Designing a nanobody against a Robiginitalea response regulator

The surface covered by this nanobody is a helical face and a neighbouring strand on a response regulator from Robiginitalea. It combines exposed hydrophobic side chains with charged and polar ones.

Target sequence: MISPAKPTQDNPPSPPRSILLVDDDEMSLFVNRVVVRRTFPDATVSQLLSAGDALEQLLDPGKTLPDLLIMDVNMPVMDAWDFMEALSGAERDLSGMKLYFLTAEVQPSDQARIEKYDLQDAMRVKPLSEAMLAEMVH

Starting nanobody: EVQLVESGGGLVQAGGSLRLSCVASGINENIEYVAWYRQPPGNERDWVATIDPEYDSYADSVKGRFTVSRDNAKNTLYLQMNSLEPEDTATYYCWDLPRDIWGQGTLVTVSS

Computed backbone of the complex, before any changes:
């Protein structure tokens, strides 16, 4: 029997060093920061209140990308789908960042957009949990 | 046993100010993730403000009038309430989210 080659058992992923939370609901951000801090106590956790601010930061080549971005689906002015449309048109290399979306539930009207942007594995249903965060960094 | 005690409530005229305190006892570390809630007479508890080591935030109805702060030496959190309105009349509670502990509340009555 060769040495164990199951990376997920014997090679835990490196914890993220930076995490960005995007949600227009400040109480949701407050609760989610507690969960994130419990799961990744050494990570830098920052927040933004809109998808537009998140997009501006991500597309600025002078700004470092977060290792993990967790974004609420439903936000005023620019929702998750508007955000993905703008992001798909951008030229910046985002491959070092993991992106996940939180929603209270996946609506039937969301399915076409989830397929369009290939987000089947990036959707998560609230509430954010430590187990969910551990899955995100694999 | 960890306990939270609110104080500083009372009767105040509209336009006045009060400072509420939330003191944590029975714990050797500072409380860090705390929310202020209020319960108007005959109604459910409503969120007012949050404070943690990185951020503070406020419900729209109190933005610009209320300020949260902390004194870690005293393991105490404060809610400064300015420009009080009769609609601010409520029992005010602090909540330590990680421990799921509530104080017993302090009554604020704002008269017109």
């Amino acid at each position: 029997m060769i040495s164990p080659a199951k990376p997920t058992q014997d090679n835990p992923p490196s914890p993220p060093r930076s995490i960005l939370l995007v949600d227009d609901d400040e109480m949701s951000l407050f609760v989610n920061r507690v969960v994130v801090r419990r799961t990744f106590p050494d990570a830098t956790v920052s927040q933004l209140l809109s998808a537009g601010d998140a997009l501006e930061q991500l597309l600025d080549p002078g700004k470092t990308l977060p290792d993990l971005l967790i974004m609420d689906v439903n936000m005023p002015v620019m929702d998750a789908w508007d955000f993905m449309e703008a992001l798909s048109g951008a030229e910046r290399d985002l491959s070092g960042m993991k992106l996940y979306f939180l929603t209270a539930e996946v609506q039937p009207s969301d399915q076409a957009r989830i397929e369009k942007y290939d987000l089947q594995d990036a959707m998560r249903v609230k509430p954010l949990s430590e187990a969910m965060l551990a899955e995100m960094v694999h | 046993e960890v306990q939270l005690v609110e104080s500083g409530g009372g009767l105040v005229q509209a336009g006045g100010s009060l400072r509420l305190s939330c003191v944590a006892s029975g714990i050797n570390e500072n409380i860090e993730y705390v929310a202020w809630y209020r319960q108007p007479p005959g109604n459910e508890r409503d969120w007012v403000a949050t404070i943690d080591p990185e951020y503070d935030s406020y419900a729209d109805s109190v933005k610009g009038r209320f300020t949260v702060s902390r004194d870690n030496a005293k393991n105490t959190l404060y809610l400064q309430m300015n420009s009080l309105e009769p609609e601010d009349t409520a029992t005010y509670y602090c909540w330590d989210l990680p421990r799921d502990i509530w104080g017993q509340g302090t009554l604020v009555t704002v008269s017109s």

All structures here are generated by a model, and every effect on binding is computed from them rather than measured. Numbering is sequential along each chain and follows no antibody scheme.

At the start, binder Y33 in CDR1, T50 and D52 in CDR2, and L97 in CDR3 surround target F30, while binder W47 and W95 rest against target M27. Salt bridges join binder D52 to target R33 and binder K63 to target E26. Each round modifies the best design so far, called the reference, and is compared with it.

Round 1 makes the CDR2 replacements D52P and S57T, and predicted affinity falls sharply. In the reference, D52 touches target F30 and pairs with target R33, while S57 lies against target E26. The variant cannot be placed reliably, so its contacts are unknown. Proline removes a charge and constrains the backbone, a plausible cost, but the two replacements cannot be judged separately.

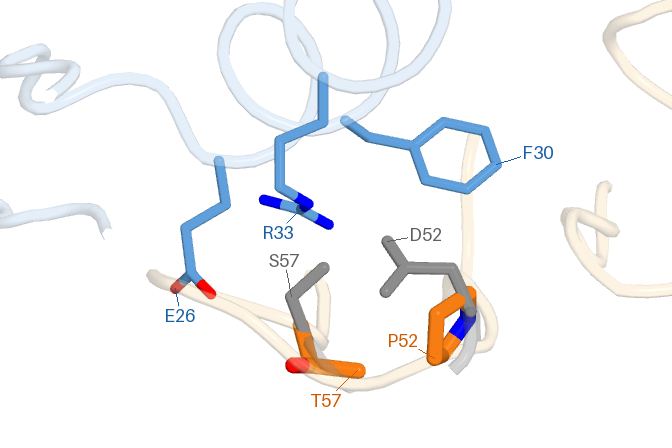
D52P and S57T overlaid on the reference pose near target E26, F30 and R33, with old side chains gray, new ones orange and target residues blue. These views use one predicted model apiece and draw its polar contacts as dashes; the text goes by what most predictions agree on, which may be fewer bonds.

Round 2, L97R in CDR3, is predicted to bind far worse. The leucine sits against target F30, V31 and V34, and the arginine variant yields no trustworthy complex. A long, charged side chain probably fits poorly on this hydrophobic patch, which offers little to compensate for stripping away its water.

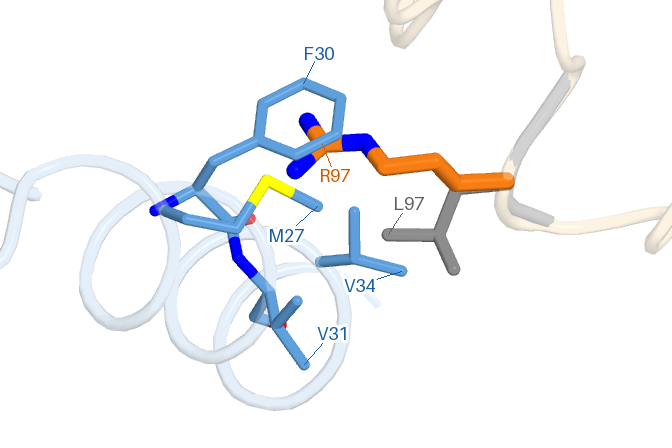
L97R overlaid on the reference pose, with target M27, F30, V31 and V34.

Round 3 combines Y55W and S57R in CDR2 and is predicted to be strongly deleterious. Binder Y55 lies against target R33 and Q47 and hydrogen bonds to the Q47 backbone, while S57 meets target E26. The variant's binding geometry is uncertain. Both new side chains are larger, so either might crowd the interface.

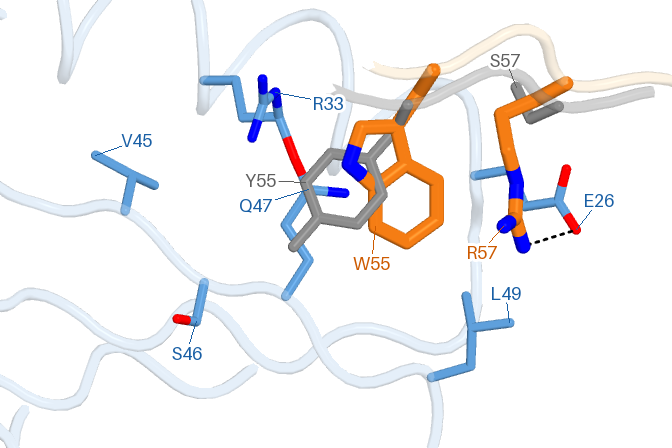
Y55W and S57R, with target E26, R33, V45, S46, Q47 and L49.

Round 4 introduces V34M in the binder's CDR1 and is predicted to weaken binding. Valine and methionine alike only graze target F30, and binder S57 gains a hydrogen bond to target E26. These contacts do not explain the decline.

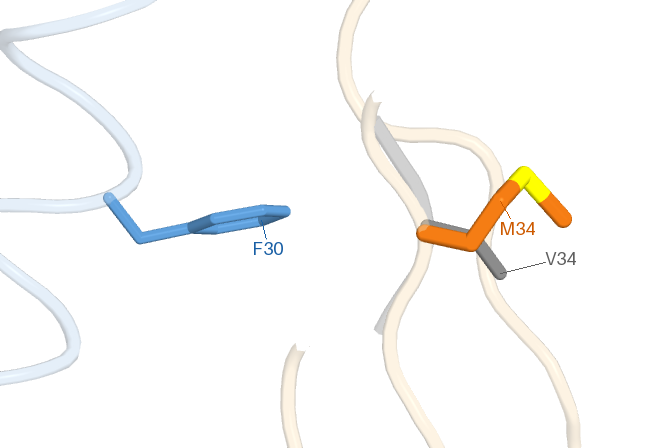
Binder V34M beside target F30.

Round 5, with T50A and D52R in CDR2, is expected to give a much weaker binder. Both original residues contact target F30, and no dependable pose emerges for the variant. Alanine offers less packing surface, and arginine puts a positive charge where aspartate paired with target R33. Either could be responsible.

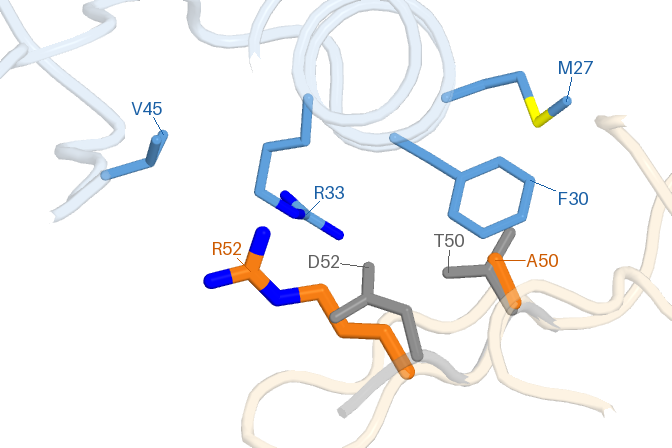
T50A and D52R overlaid on the reference pose, with target M27, F30, R33 and V45.

Round 6 tests Y33S in CDR1, which is predicted to be neutral. Tyrosine covers target F30 and V34; serine keeps the first contact, loses the second and hydrogen bonds to target R37. Binder D52 and P53 also reach R37, and binder W47 meets target E26. The new contacts may offset the missing ring. The reference stays unchanged.

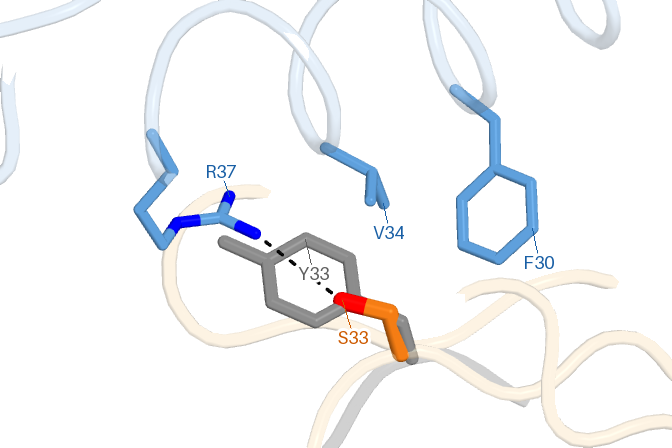
Y33S, with target F30, V34 and R37.

In round 7, the CDR2 replacement T50S lowers predicted affinity. Serine still touches target F30, but binder D52 no longer does, while binder Y33 gains contact with target R37. Threonine's extra methyl group may help organize the packing around F30.

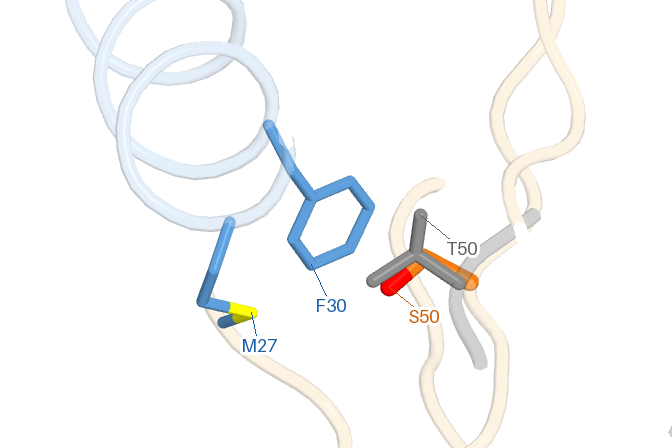
T50S, with target M27 and F30.

Round 8 makes E54Q in CDR2 and is predicted to strengthen binding. Glutamate only brushes target R37 and V45, whereas glutamine hydrogen bonds to R37 and to the V45 backbone. An amide can donate a hydrogen bond as well as accept one, which a carboxylate cannot, and this probably suits the exposed backbone of the strand. E54Q is carried forward into the new reference.

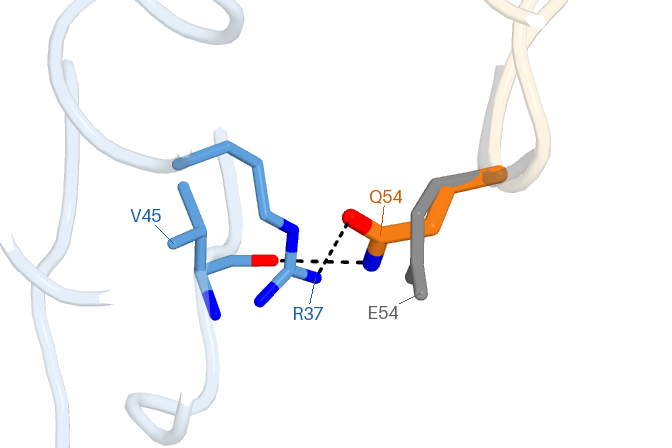
E54Q, with target R37 and V45.

Round 9, S57N in CDR2, is predicted to bind worse than this reference. Both side chains lie against target E26, so the contacts leave the difference unexplained.

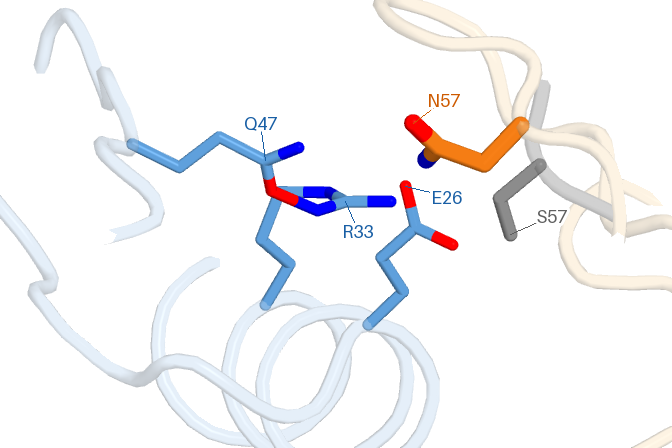
S57N, with target E26, R33 and Q47.

Round 10 pairs Y33W in CDR1 with Y55L in CDR2, and predicted affinity drops steeply. In the reference, Y33 covers target F30 and V34, and Y55 engages target R33 and Q47. The variant has no reliable placement. Tryptophan may be too bulky, or leucine may be a poor substitute for a flat ring bearing a hydroxyl. As in round 3, Y55 is not changed alone, so its role remains an inference.

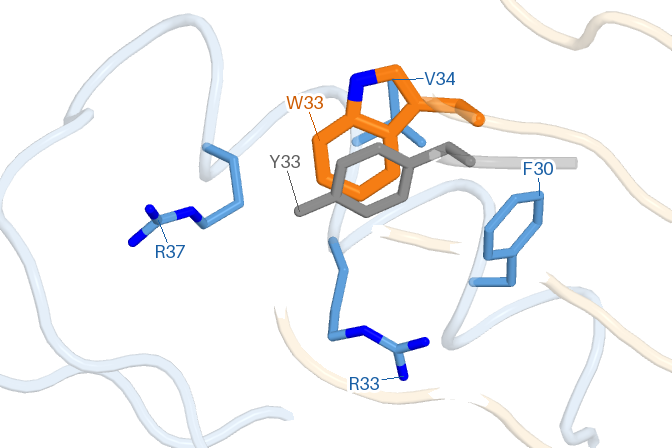
Y33W, with target F30, R33, V34 and R37.

Round 11 brings L97A and P98E into CDR3, and the pair is predicted to be beneficial. In the reference, L97 touches target F30, V31 and V34, and P98 rests on target V34. Alanine keeps only the F30 packing, but both new residues hydrogen bond through their backbones to target R38, and E98 forms a salt bridge with target R37. That arginine also gains a salt bridge from binder E32 and packing from binder Y33, while losing its hydrogen bond to binder Q54.

The polar network seems to outweigh the lost hydrophobic contact, although neither replacement can be credited alone. Both join E54Q in the reference.

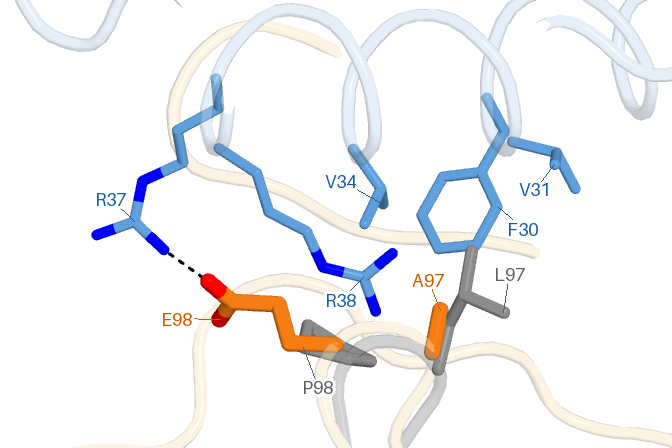
L97A and P98E, with target F30, V31, V34, R37 and R38.

Round 12, N30P with I31V in CDR1, leaves predicted affinity about level. Neither position holds a persistent contact with the target before or after. Binder Y55 recovers the hydrogen bond to the target Q47 backbone seen at the start, without evident benefit, and the pair is not kept.

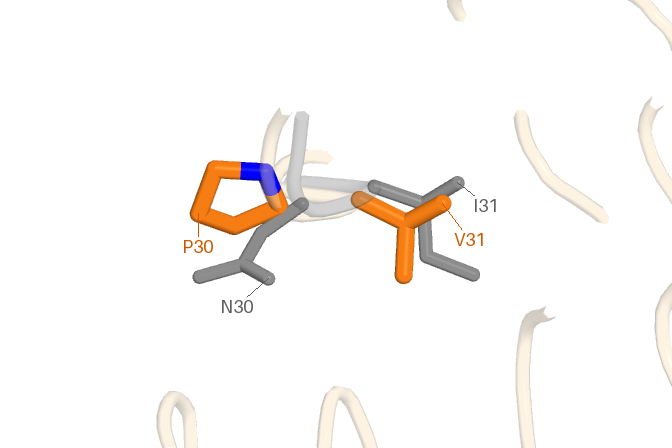
N30P and I31V, with no target residue near enough to draw.

Round 13 makes Q54P in CDR2 and is predicted to weaken binding greatly. The hydrogen bond to the target V45 backbone disappears, and proline makes no lasting contact in its place. Binder E32 and E98 lose their salt bridges to target R37, and A97 loses its bond to target R38, although binder D52 regains contact with target F30. Proline may reshape the loop enough to disturb the other CDRs' contacts.

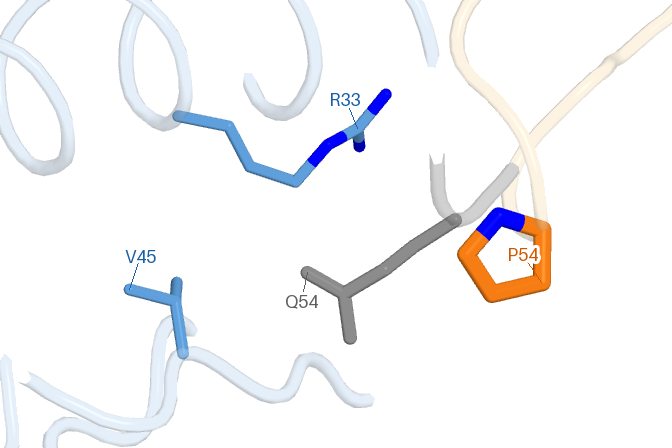
Q54P, with target R33 and V45.

Round 14 combines Y33D in CDR1 with E98L in CDR3, giving what is expected to be a weaker binder. Aspartate retains tyrosine's contacts with target F30 and V34 and forms salt bridges with target R33 and R37, and binder D52 again touches F30. Leucine lies against target R37 and R38 and keeps the backbone bond to R38, but gives up glutamate's salt bridge. That loss, or the cost of partly burying aspartate beside hydrophobic residues, may be the cause. New salt bridges do not guarantee a better prediction.

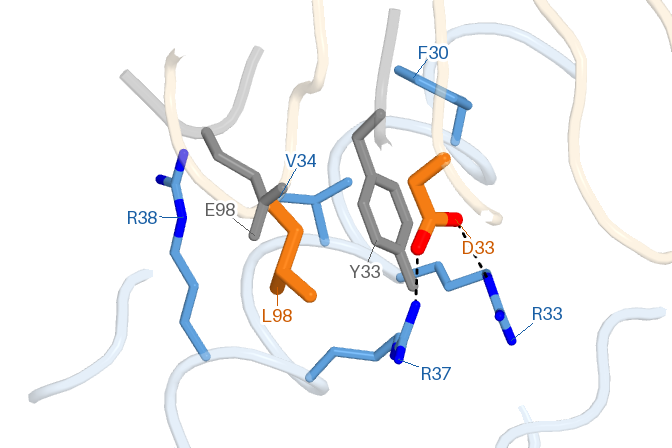
Y33D and E98L, with target F30, R33, V34, R37 and R38.

Round 15 tests I31V alone, and it is predicted to be neutral. Neither side chain at this CDR1 position stays in touch with the target, which fits the result, and the reference is retained.

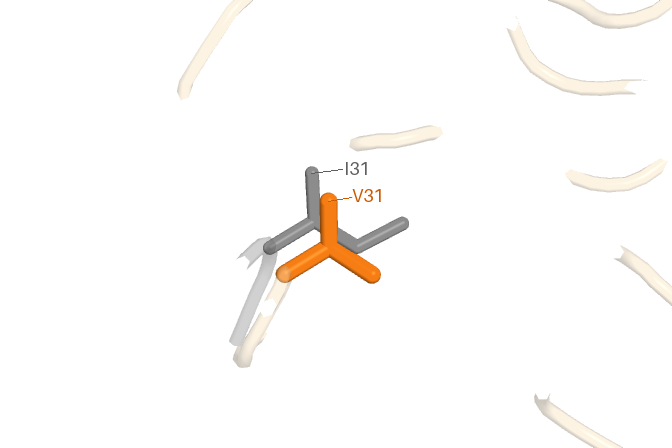
I31V, with no target residue near enough to draw.

The best design overall is therefore the one from round 11, carrying E54Q, L97A and P98E. It is predicted to bind better than the starting nanobody, and its interface is modelled with confidence.

Final nanobody: EVQLVESGGGLVQAGGSLRLSCVASGINENIEYVAWYRQPPGNERDWVATIDPQYDSYADSVKGRFTVSRDNAKNTLYLQMNSLEPEDTATYYCWDAERDIWGQGTLVTVSS

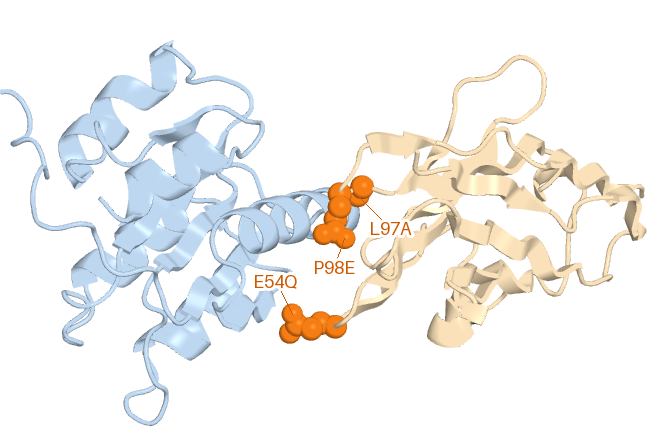
The whole final complex, with the target pale blue, the binder pale orange and the side chains that differ from the start as orange spheres.

The predictions favor a hydrophobic centre with a carefully matched polar rim. Binder Y33, A35, T50 and A97 cover target F30, while binder Y37, W47, T50 and W95 cover target M27. Threonine is preferred to serine at position 50, whereas position 33 tolerates serine in the starting design. Around this centre, the favored binder presents acidic D52 to target R33, acidic E32 and E98 to target R37, and basic K63 to target E26. A small residue at 97 together with glutamate at 98 suits the CDR3 approach to target R38. Along the strand, the predictions favor an amide at binder position 54 for the target V45 backbone, with Y55 retained against target R33 and Q47, and nearby they prefer a small serine at 57 beside target E26.

They argue against arginine at binder position 97, proline at 54, methionine at 34 and asparagine at 57. Replacing D52 or Y55, or giving up the acid at 98, also looks risky, though that evidence comes only from paired replacements.